Edits to a minibinder against a putative N-acetylmannosamine-6-phosphate 2-epimerase

The target was the putative N-acetylmannosamine-6-phosphate 2-epimerase of Latilactobacillus sakei subsp. sakei.

Target sequence: MKNNFLDKVKDRLIISCQALADEPLHSSFIMARMARAAYEAGASAIRANSVVDVQAIMDTVELPVIGLDKVDYSDAPIYITPTIKEMRGIAATGAAVVACDVTGRPRPHGEQLATIVETMRTEYPDTLLMADTASLDDVKEANRLGFDIIGTTMYGYTPATEGCNIADNDFEYLKQVLAMSKAPVIAEGKIDSPEKAVTALKLGCHSVVVGSSITRPQLIAKTYIDAVNEL

Starting binder: LSADLREYVRAYRAFRDAVRRLDRRGIGDAEALAEVERADRRVQAVARRLSGLILENYAEIRREL

All structures and effects on binding were computed with a model rather than measured.

1. For Gln44Asn, predicted binding was lower than for the starting design, which remained the reference, the best design so far. The shorter amide, on the binder's second helix, still hydrogen-bonded to target Ser28, while binder Arg16 lost its salt bridge to target Asp59. Holding Ser28 with less reach may have shifted the binder, though the contacts did not establish a cause.

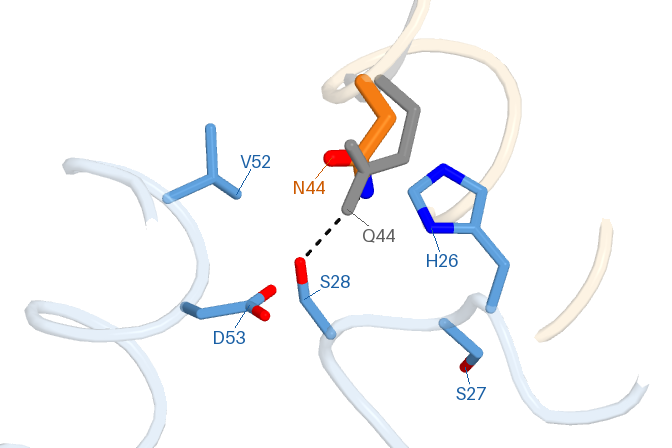
Gln44Asn near target Ser28 and Val52, with the old side chain in gray, the new one in orange and target residues in blue. Dashes in these pictures mark polar contacts in a single prediction; the discussion ignores those that don't recur across predictions.

2. With Ile27Met/Ala47Val, modelled binding came out about equal to the reference, and neither edit was kept. Met27 in the binder's loop and Val47 in its second helix settled against target Phe29 and Val52, respectively, which their predecessors had only grazed. Losses may have offset this: binder Tyr12 and Val43 came off Val52, and binder Asp40 lost its hydrogen bond to the Phe29 backbone.

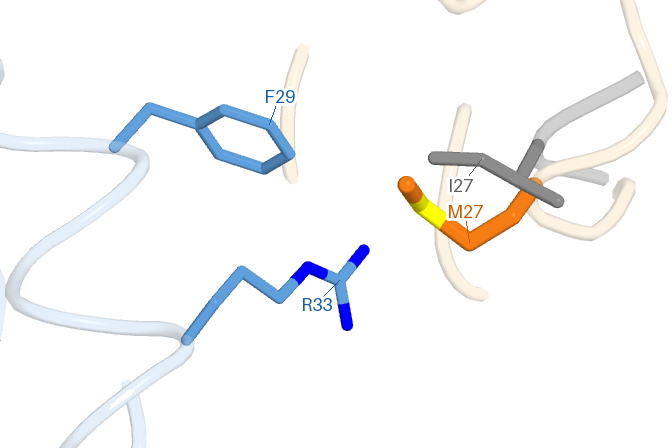
Ile27Met beside target Phe29 and Arg33.

3. Tyr12Gln/Phe15Met was predicted to be strongly unfavorable. In the reference's first helix, Tyr12 lay against target Val52 and Gln55 and hydrogen-bonded to Asp59 and the backbone of Gln55 and Ala56, while binder Phe15 covered target Ser28, Phe29 and Ala56. The variant could not be placed reliably on the target. Flexible side chains probably replaced the broad rings poorly, but neither edit was tested alone.

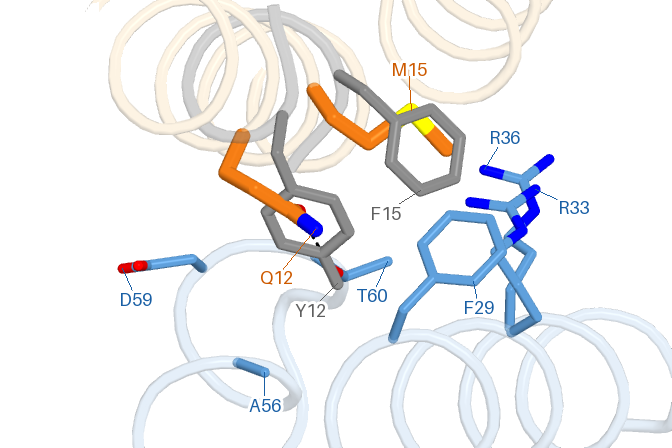
Tyr12Gln/Phe15Met with target Phe29, Arg33, Ala56 and Asp59.

4. Per the model, Gln44His probably boosted affinity, and this variant became the reference. Histidine kept the hydrogen bond to target Ser28 and added packing against target Val52. Since glutamine and asparagine also made that bond, the gain plausibly came from a ring that could serve a polar partner and a neighboring hydrophobic surface at once.

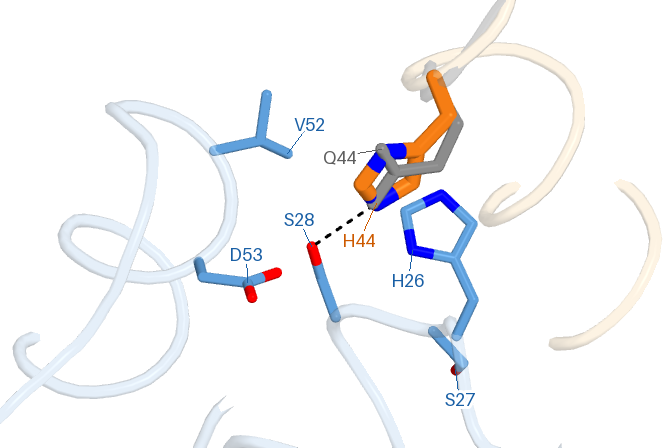
Gln44His among target His26, Ser27, Ser28, Val52 and Asp53.

5. For Phe15Tyr/His44Arg, computed binding was lower, so the reference stood. Binder Tyr15 stayed on target Phe29, hydrogen-bonded to its backbone and traded packing on Ser28 for Ala56. Binder Arg44 left target Ser28 and Val52 for His26, and binder Asp40 lost its bond to the Phe29 backbone. Giving up the histidine's contacts could explain the decline, as could competition between the new hydroxyl and Asp40.

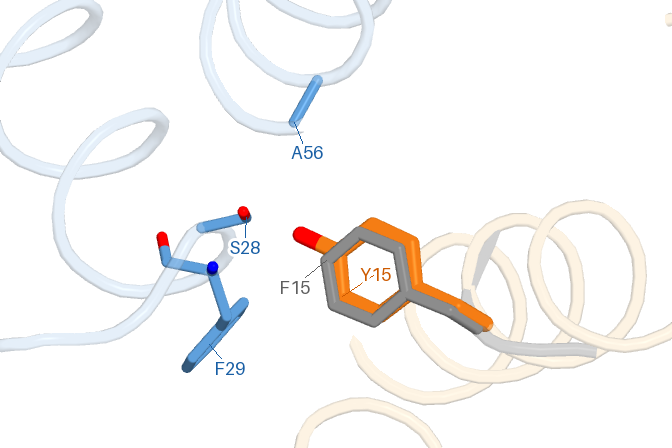
Phe15Tyr with target Ser28, Phe29 and Ala56.

6. With Gly52Asp, predicted binding came out far weaker than for the reference. This glycine in the binder's second helix had only brushed target Lys85. An acid near a lysine might look attractive, yet the model found no dependable arrangement of the complex. There may have been no room for a charged side chain, but so slight a contact did not explain the size of the loss.

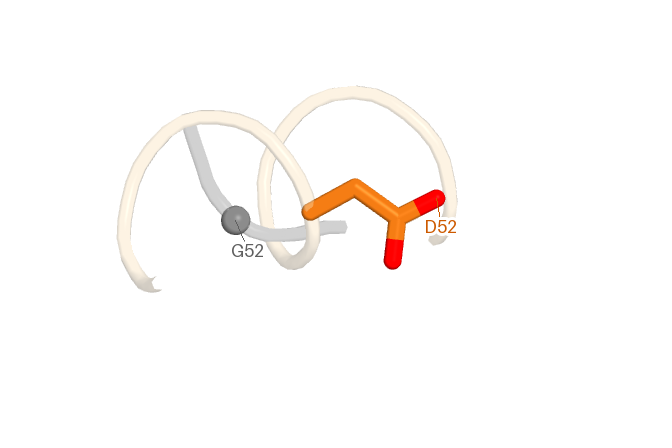
Gly52Asp, with no target residue near enough to be drawn.

7. Val43Tyr/Leu55Trp was computed to be highly unfavorable. On the reference's second helix, Val43 rested on target Val52, and Leu55 fitted against target Lys85, Glu86 and Gly89. The variant's position on the target was too uncertain to read contacts from. One or both aromatic rings probably overfilled a site suited to a smaller aliphatic group.

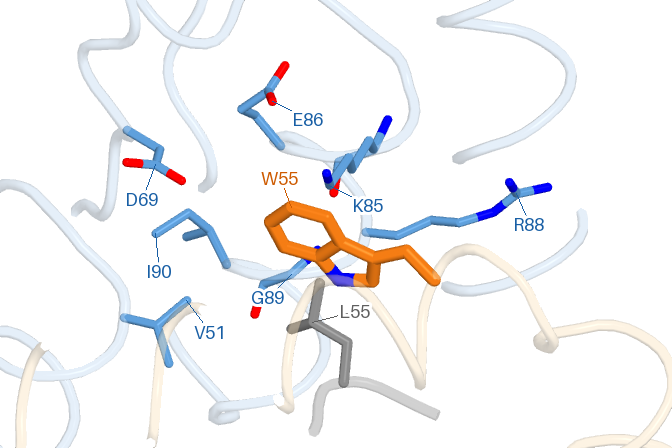
Leu55Trp with target residues including Lys85, Glu86 and Gly89.

8. According to the model, Arg16His/Glu56Ser probably lowered affinity sharply, and it too was dropped. Binder Arg16, on the first helix, had paired with target Asp59, and binder Glu56, on the second, had leaned on target Lys85. No trustworthy binding mode emerged afterward. Both edits removed reach and a charge complementary to the nearby target surface, so either or both could have been responsible.

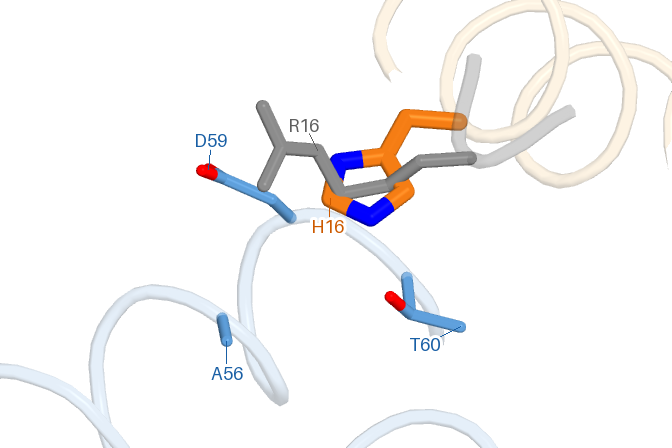
Arg16His near target Ala56, Asp59 and Thr60.

9. For Asp23Glu/Glu60Asp, predicted binding held steady, and the reference was retained. Binder Asp23, on the first helix, had formed a salt bridge with target Arg33, whereas glutamate found no lasting partner. Position 60, on the second helix, had none with either side chain. Binder Arg16 also lost its bridge to target Asp59, suggesting that neither ion pair was essential.

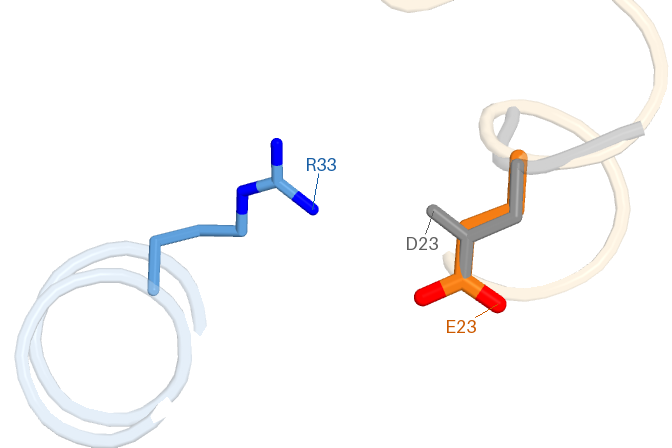
Asp23Glu with target Arg33.

10. With Glu60Asp alone, modelled binding again came out about level with the reference, and the edit was not kept. Neither acid engaged the target consistently, which probably made its length unimportant. Nearby, binder Arg62 exchanged packing on target Thr93 for a hydrogen bond to target Gln55.

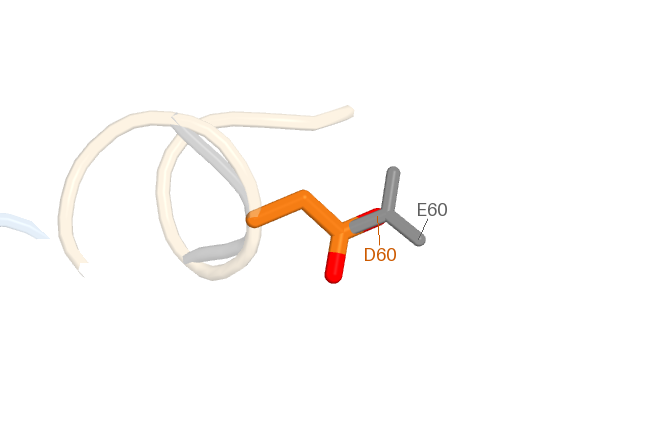
Glu60Asp, with no target residue close enough to appear.

11. Asp40Asn was unfavorable in the prediction. On the reference's second helix, Asp40 packed against target Ser27 and hydrogen-bonded to it and to the backbone of Ser28 and Phe29. Asparagine still bonded to Ser27 and Ser28 but let go of Phe29, and binder Tyr8 and Tyr12 lifted off target Val52. A carboxylate suits the exposed backbone NH groups at the start of a helix, and the neutral amide likely capped this target helix less well.

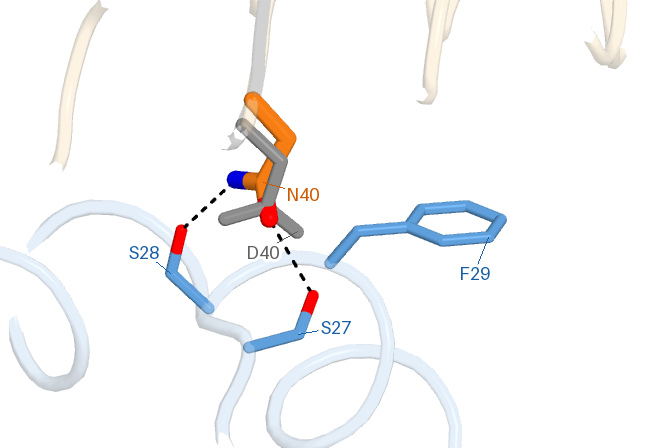
Asp40Asn beside target Ser27, Ser28 and Phe29.

12. Per the model, Asp23Glu/Ser51Arg probably raised affinity, and both edits passed into the new reference. Binder Ser51, on the second helix, had made no persistent contact, but arginine formed salt bridges with target Asp69 and Glu86 and lay against Val71 and Glu86. The change at binder position 23 again cost the bridge to target Arg33. Arginine's reach into this acidic patch was the likelier source of the gain, given the earlier neutral variant containing Asp23Glu, although Ser51Arg was never tested alone.

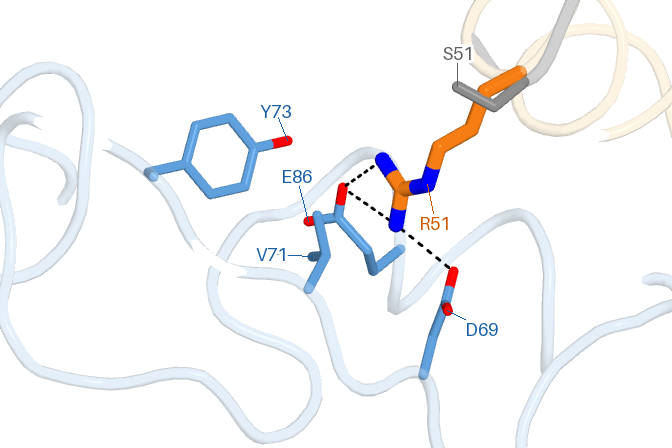
Ser51Arg with target Asp69, Val71, Tyr73 and Glu86.

13. For Ile27Leu, computed binding was slightly higher, making this variant the reference. Isoleucine in the binder's loop had skimmed target Arg33, and leucine lightly touched Phe29 as well. Its different branching may have fitted this edge a little better, though such faint contacts were thin evidence.

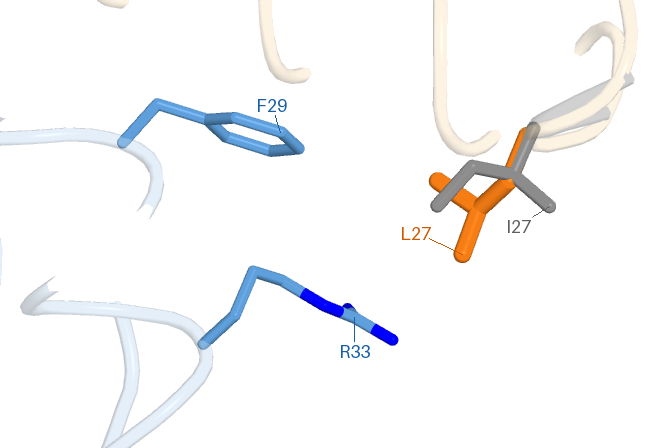
Ile27Leu near target Phe29 and Arg33.

14. With Tyr8Met/Val19Leu, predicted binding came out weaker than for the reference, and these first-helix edits were discarded. Binder Tyr8 had packed against target Val52, which methionine scarcely reached, while leucine at position 19 kept valine's contact with target Phe29. Binder Arg16 still touched target Asp59 but no longer formed a salt bridge. Poorer cover of Val52 was a plausible cause, but the bulkier leucine may have contributed.

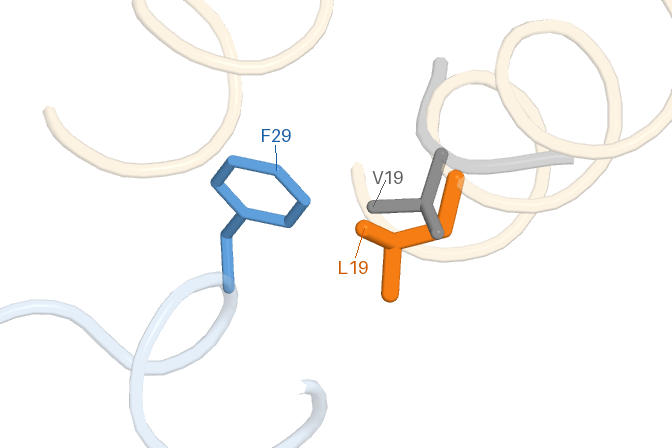
Val19Leu beside target Phe29.

The best design overall was variant 13, carrying Asp23Glu/Ile27Leu/Gln44His/Ser51Arg. It was predicted to bind far better than the starting design, with a confidently modelled interface in which binder Glu23 did reach target Arg33.

Final binder: LSADLREYVRAYRAFRDAVRRLERRGLGDAEALAEVERADRRVHAVARRLRGLILENYAEIRREL

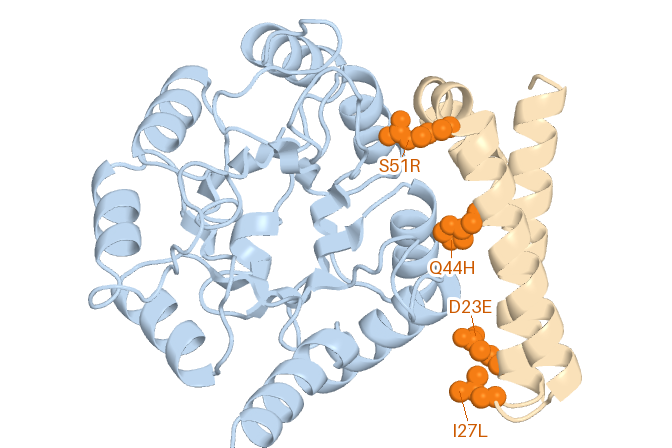
The whole final complex, with the target in pale blue, the binder in pale orange and side chains that differ from the start as orange spheres.

Taken together, the predictions favored a binder whose first helix laid aromatic rings, Tyr8, Tyr12 and Phe15, across the target surface around Phe29, Val52 and Gln55. Aliphatic binder residues completed that cover, with Val19, Leu22 and Val36 on Phe29, Val43 on Val52, and a slight preference for leucine at loop position 27. On the second helix, the model preferred a carboxylate at 40 for target Ser27 to Phe29, histidine at 44 to span target Ser28 and Val52, and probably a long cation at 51 for target Asp69 and Glu86. Binder Leu55 sat against target Gly89, and binder Tyr58 and Arg62, never edited, met target Thr93.

The predictions argued against neutralizing binder Asp40, shortening residue 44 to asparagine or placing aspartate at 52. Less specifically, because those edits came in pairs, they disfavored replacing the first helix's aromatics, putting large rings at 43 and 55, and removing the long charged side chains at 16 and 56 together.